A tryptophan, set in a helix close to a strand, is the landmark of this site on a DUF3303 domain-containing protein from Prochlorococcus. Facing it is a helical minibinder of 92 residues. Every structure and binding effect here comes from computation and may be mistaken.

Target: MLFLISYKFSDANAQEKGAKMLTEWYDKGGPQNRPEGYNVKSWIFLPQHGNGYSVVNTDSLETIWRQWRPWRELMEITIEPCADLDETVALYR

Starting binder: QTLAEARRDVRALIAVIREANRQADDSNWARVFAELVERNRGRFSPEFVESLRRALDAFGGDDLSPVANRSFRKNMESVAAYGAALLKLADS

Backbone model:
């Protein structure tokens, strides 16, 4: 199932701390150490707004929340099930 | 999971969210939600209850800060709204 994950840092201090945590996670091989069945389709950040988006394919809300748990105090996180183009077309036929 | 089971689970989830929103605020939303799910366990499929429980536990359990409670509430609301939208399309 596809999920749209949206996040916005609470303030500039939270953004600075979150960027340090992200850099550390990345440098420790974070992208290569993702759990089985957690397939990141995209991950983007909008530095002009201090928010970001990720599209993930997974069967588990549990897996999503486990990945995002370290950031839960720095940002409000929105996790929404969604449909890709093929699924959307199927829904309306 | 059958369409009838999905409809039952979505209806029960909507009802529990509505009651949690009536009783709770940002300080205790996840705890109240978890209690209501448990009291209404018979209205859900067992697999669905277990998936909700695992998601909450993965995020930090039912003693969440206000910002974390808002995040979890928004996720539950979106899951319910998505399920309702799909059932509406299937019925048309």

The tryptophan is the target's Trp65. Each trial makes one swap in the working design, the best binder so far, and is judged against it.

In the binder's third helix, Ala58 rests against target Glu62 and Arg66. What does Ala58Leu do?

Result: The design is predicted to bind far worse. No reliable pose emerges, which suggests that leucine is too large for the space beside the target helix.

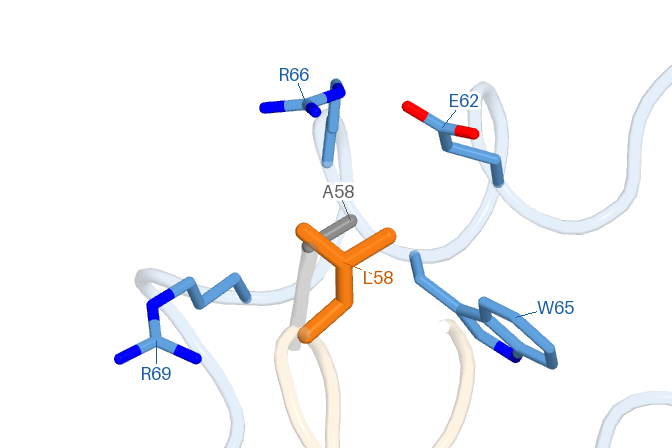
Ala58Leu near target Glu62, Trp65, Arg66 and Arg69, with the old side chain gray, the new one orange and target residues blue. Here and below, any dashes link polar atoms that lie close in one sampled model; the text counts only contacts that most of the models share.

How does Ala58Asp fare, placing a negative charge by the same Glu62 and Arg66?

Result: It underperforms badly in silico, with no dependable pose. Repulsion from Glu62 may contribute, but crowding would explain both this swap and leucine.

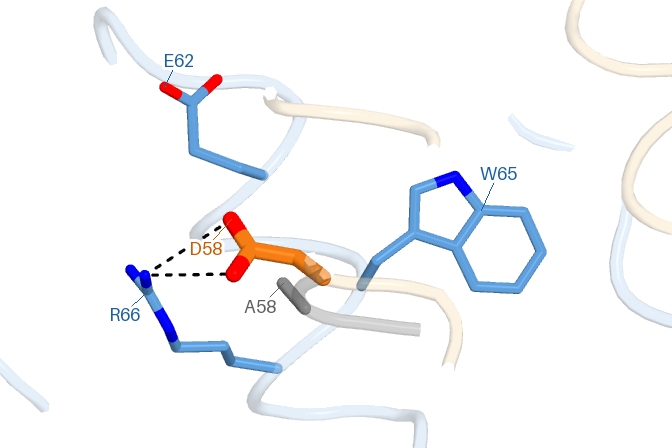
Ala58Asp beside target Glu62, Trp65 and Arg66.

Ser71, in the binder's fourth helix, touches target Trp65 and Ile77 and hydrogen-bonds to the Ile77 backbone. What follows from Ser71Pro?

Result: Predicted binding is about the same, and serine stays. Proline keeps both neighbors but loses the hydrogen bond, while binder Phe59 loses its packing against target Arg69 and Arg72. A compact shape may matter more here than the hydroxyl.

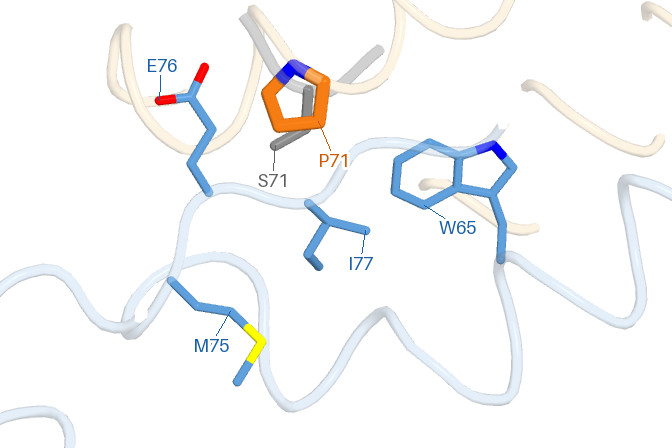
Ser71Pro with target Trp65, Met75, Glu76 and Ile77.

The binder's Ala55, in the third helix, lies against target Leu61. What is the effect of Ala55Lys?

Result: The binder is much less likely to bind, by the model, and cannot be placed with confidence. A long, charged side chain probably fits poorly in this close, nonpolar contact.

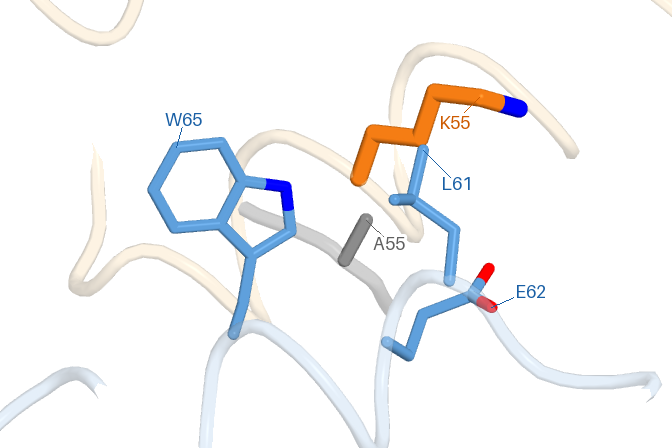
Ala55Lys near target Leu61, Glu62 and Trp65.

Phe72, in the binder's fourth helix, leans on target Trp65. How does Phe72Asn compare?

Result: The swap is expected to reduce affinity. Asparagine makes no lasting target contact, and binder Phe59 again slips from target Arg69 and Arg72. A small amide apparently cannot replace a broad nonpolar ring against the tryptophan.

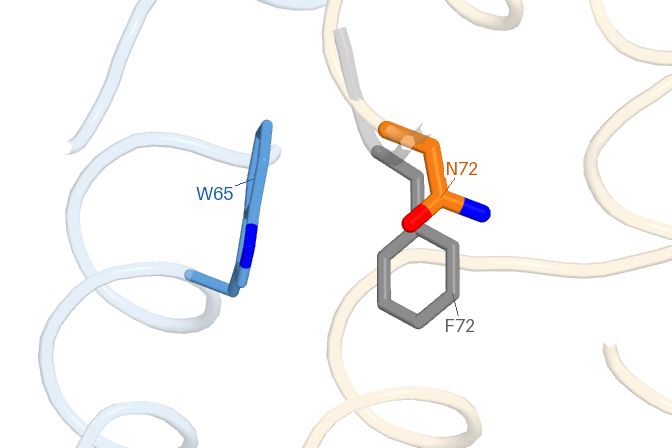
Phe72Asn and target Trp65.

Back at the binder alanine touching target Leu61, what happens with the uncharged Ala55Gln?

Result: Predicted binding is far worse, and the pose is uncertain. Since lysine and glutamine fare alike, length or polarity is a likelier cause than charge.

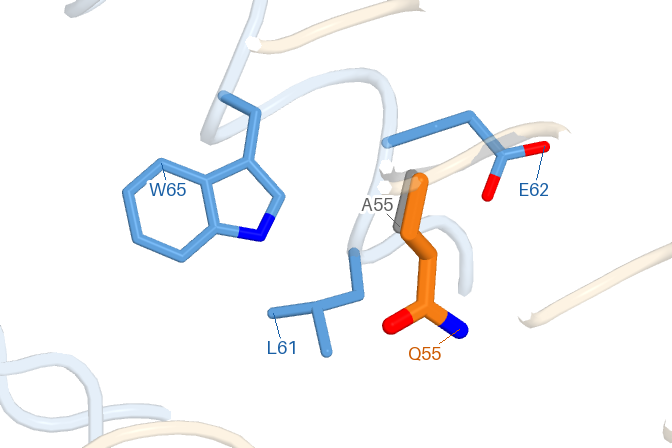
Ala55Gln near target Leu61, Glu62 and Trp65.

Asn75, in the binder's fourth helix, touches target Trp65 and Ile79, hydrogen-bonding to the former and to the backbone of the latter. What comes of Asn75Trp?

Result: A large loss of affinity is expected, and no trustworthy complex forms. The bulky ring probably cannot fit where asparagine bridges the target's helix and strand.

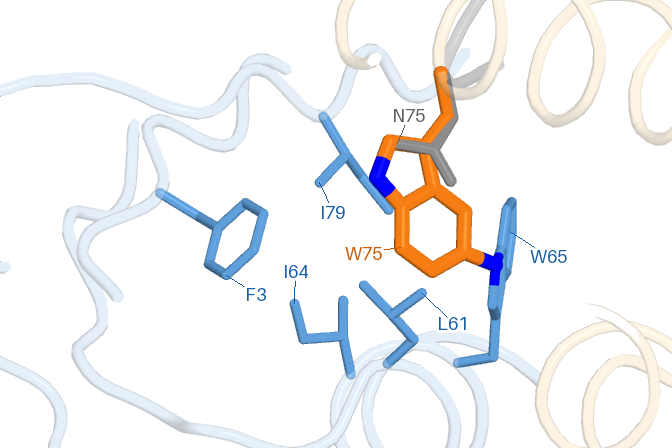
Asn75Trp among target Phe3, Leu61, Ile64, Trp65 and Ile79.

Ala68, also in the binder's fourth helix, only grazes target Arg72 and Glu73. What does Ala68Met change?

Result: This version falls far short of the working design in silico. Methionine settles against Arg72, but binder Phe59 loses target Arg69. The added bulk may disturb neighboring packing, though these changes hardly explain so large a drop.

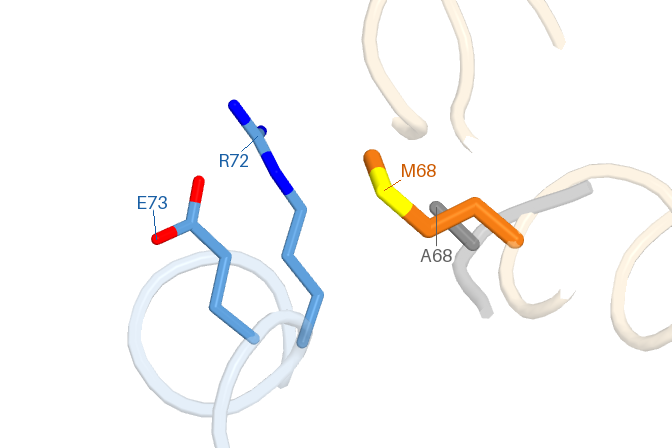
Ala68Met beside target Arg72 and Glu73.

Consider Asn75Val, similar in size to the binder asparagine that bonds to target Trp65 and Ile79. How does it do?

Result: By the model, binding becomes much less likely. Valine touches target Leu61, Trp65, Thr78 and Ile79 but makes no hydrogen bonds. Binder Ser71 and Phe72 lose Trp65, and Phe59 loses target Arg69. A branched, nonpolar group seems to leave the Ile79 backbone without a partner and unsettle the nearby packing.

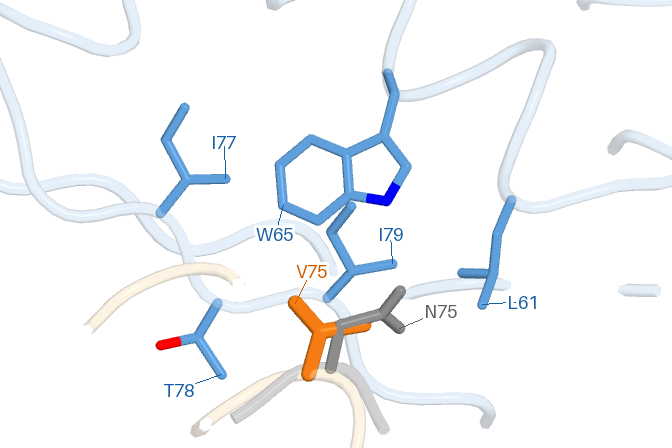
Asn75Val with target Leu61, Trp65, Ile77, Thr78 and Ile79.

What about Ala58Tyr, which brings an aromatic ring to the binder's contact with target Glu62 and Arg66?

Result: It is predicted to bind much worse, with no convincing pose. Aliphatic, acidic and aromatic replacements all fare poorly here, pointing to a lack of room.

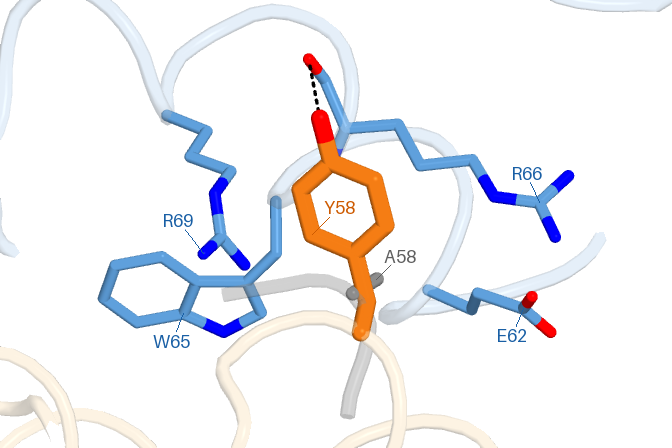
Ala58Tyr near target Glu62, Trp65, Arg66 and Arg69.

Phe59, in the binder's third helix, nestles against target Trp65, Arg69 and Arg72, with a backbone hydrogen bond to Arg72. What does Phe59Tyr bring?

Result: The two perform about equally in silico, so phenylalanine remains. Tyrosine preserves all these contacts, suggesting that the ring does the work and the hydroxyl adds little.

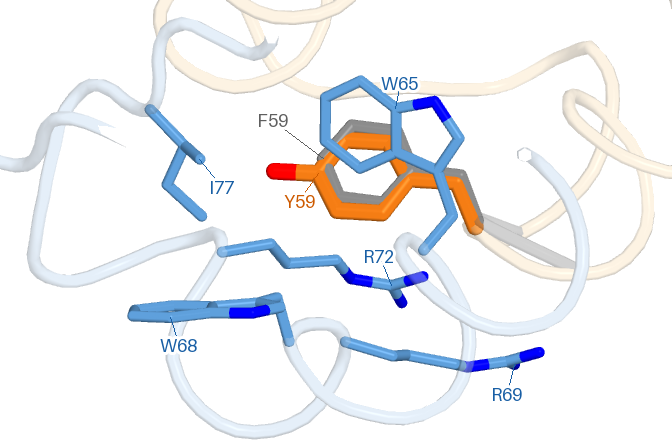
Phe59Tyr among target Trp65, Trp68, Arg69, Arg72 and Ile77.

Val67, early in the binder's fourth helix, contacts target Glu73 and Glu76. How does Val67Arg turn out?

Result: The swap is expected to enhance affinity and enters the working design. Arginine hydrogen-bonds to the Glu73 backbone and lies along target Met75 and Glu76. Its reach probably helps, and its positive charge may suit this acidic patch, although it forms no salt bridge.

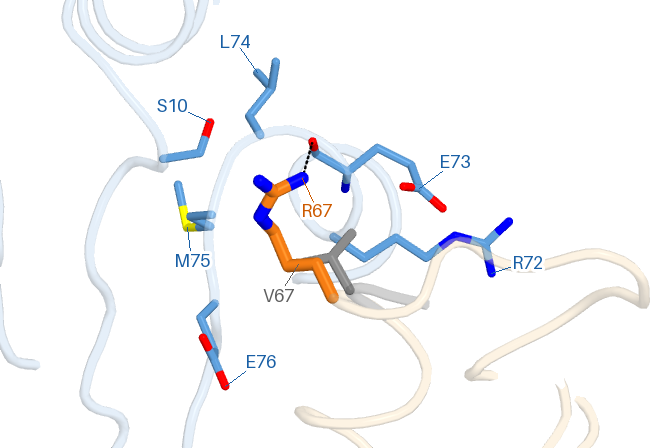
Val67Arg with target Ser10, Arg72, Glu73, Leu74, Met75 and Glu76.

Leu64, in the binder loop before the fourth helix, brushes target Arg72 and Glu73. What is the outcome of Leu64Ile?

Result: The design is more likely to bind, by the model, and Ile64 is carried forward alongside Arg67. Isoleucine only skims Arg72, and binder Arg70 loses its packing against target Glu76. The contacts do not explain the gain, which might come from a steadier loop.

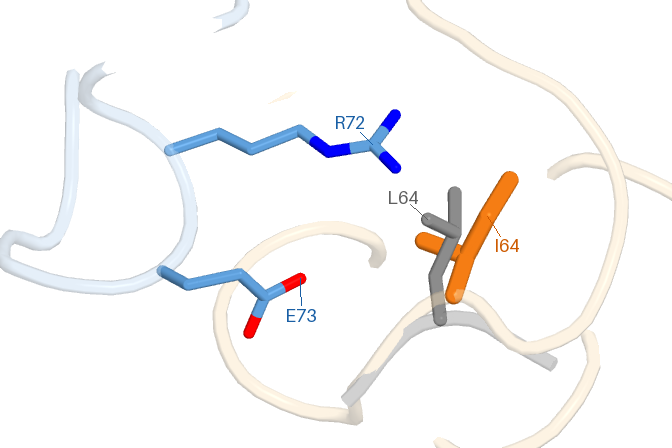
Leu64Ile beside target Arg72 and Glu73.

Asp57, in the binder's third helix, makes only glancing contact with target Arg69. What does Asp57Glu do?

Result: Expected affinity is essentially unchanged, and aspartate is kept. Glutamate lightly touches target Arg66 and Arg69, while binder Asn75 loses its packing against target Trp65. The position seems too peripheral for extra length to matter.

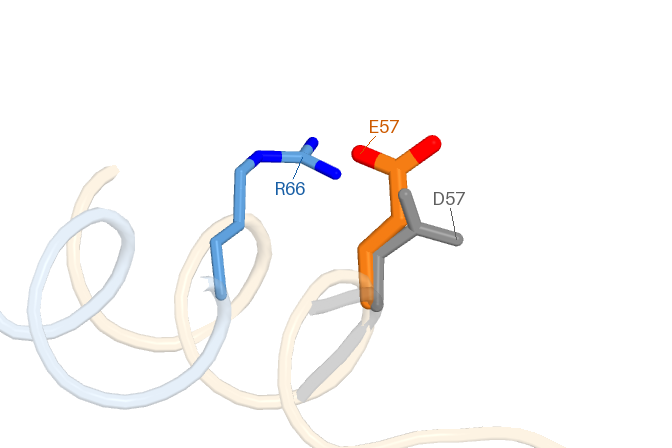
Asp57Glu and target Arg66.

How does Asn75Ser affect the binder, putting a smaller side chain where asparagine bonds to target Trp65 and Ile79?

Result: It is predicted to bind about as well, and asparagine stays. Serine gives up Trp65 but still touches Ile79 and hydrogen-bonds to its backbone. Binder Ser78 gains a hydrogen bond to target Glu80, while binder Ala58 and Val79 lose target Trp65 and Leu61, respectively. Set beside valine and tryptophan, this suggests that a small polar group reaching the Ile79 backbone is what counts.

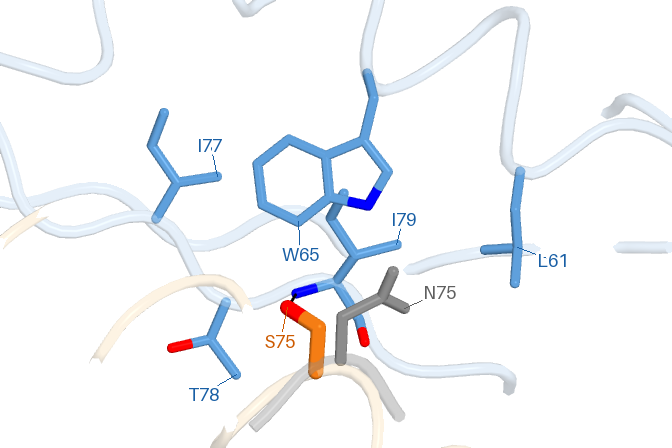
Asn75Ser with target Leu61, Trp65, Ile77, Thr78 and Ile79.

Farther along the binder's fourth helix, Tyr82 covers target Pro81 and Cys82. What happens with Tyr82Val?

Result: The variant underperforms by a wide margin in silico, and its placement is unreliable. Valine is probably too short to replace the ring's flat contact with the proline.

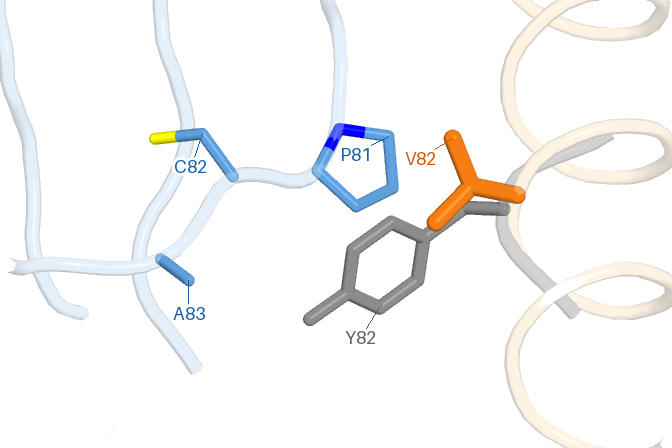
Tyr82Val near target Pro81, Cys82 and Ala83.

The best design overall carries Leu64Ile + Val67Arg. It is predicted to bind far better than the starting binder, and its modelled interface is confident.

Final binder: QTLAEARRDVRALIAVIREANRQADDSNWARVFAELVERNRGRFSPEFVESLRRALDAFGGDDISPRANRSFRKNMESVAAYGAALLKLADS

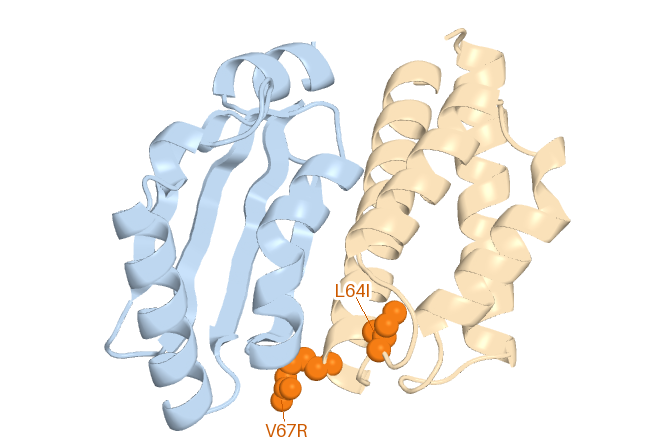
The whole final complex, with the target pale blue, the binder pale orange and the side chains changed by Leu64Ile + Val67Arg as orange spheres.

For this target, the predictions favor a close fit around its Trp65 and polar contacts along the neighboring strand. Binder positions 55 and 58 do best as alanine, against target Leu61, Glu62 and Arg66. Aromatic rings suit binder positions 59 and 72 against Trp65, with phenylalanine or tyrosine serving at 59, and position 82 against target Pro81. Binder position 75 calls for asparagine or serine, able to hydrogen-bond to the target's Ile79 backbone, while 71 accepts a compact serine or proline.

Near target Glu73 and Glu76, the predictions prefer arginine to valine at binder position 67, and isoleucine to leucine at 64 for reasons that remain unclear. Binder Arg70 and Lys74 form salt bridges with target Glu76, and binder Leu86 and Leu89 meet the target helix bearing Leu91 and Tyr92, but none of these is tested by a swap.

On the binder, the predictions argue against larger side chains at 55, 58 and 68, a bulky or nonpolar residue at 75, and loss of the ring at 72 or 82.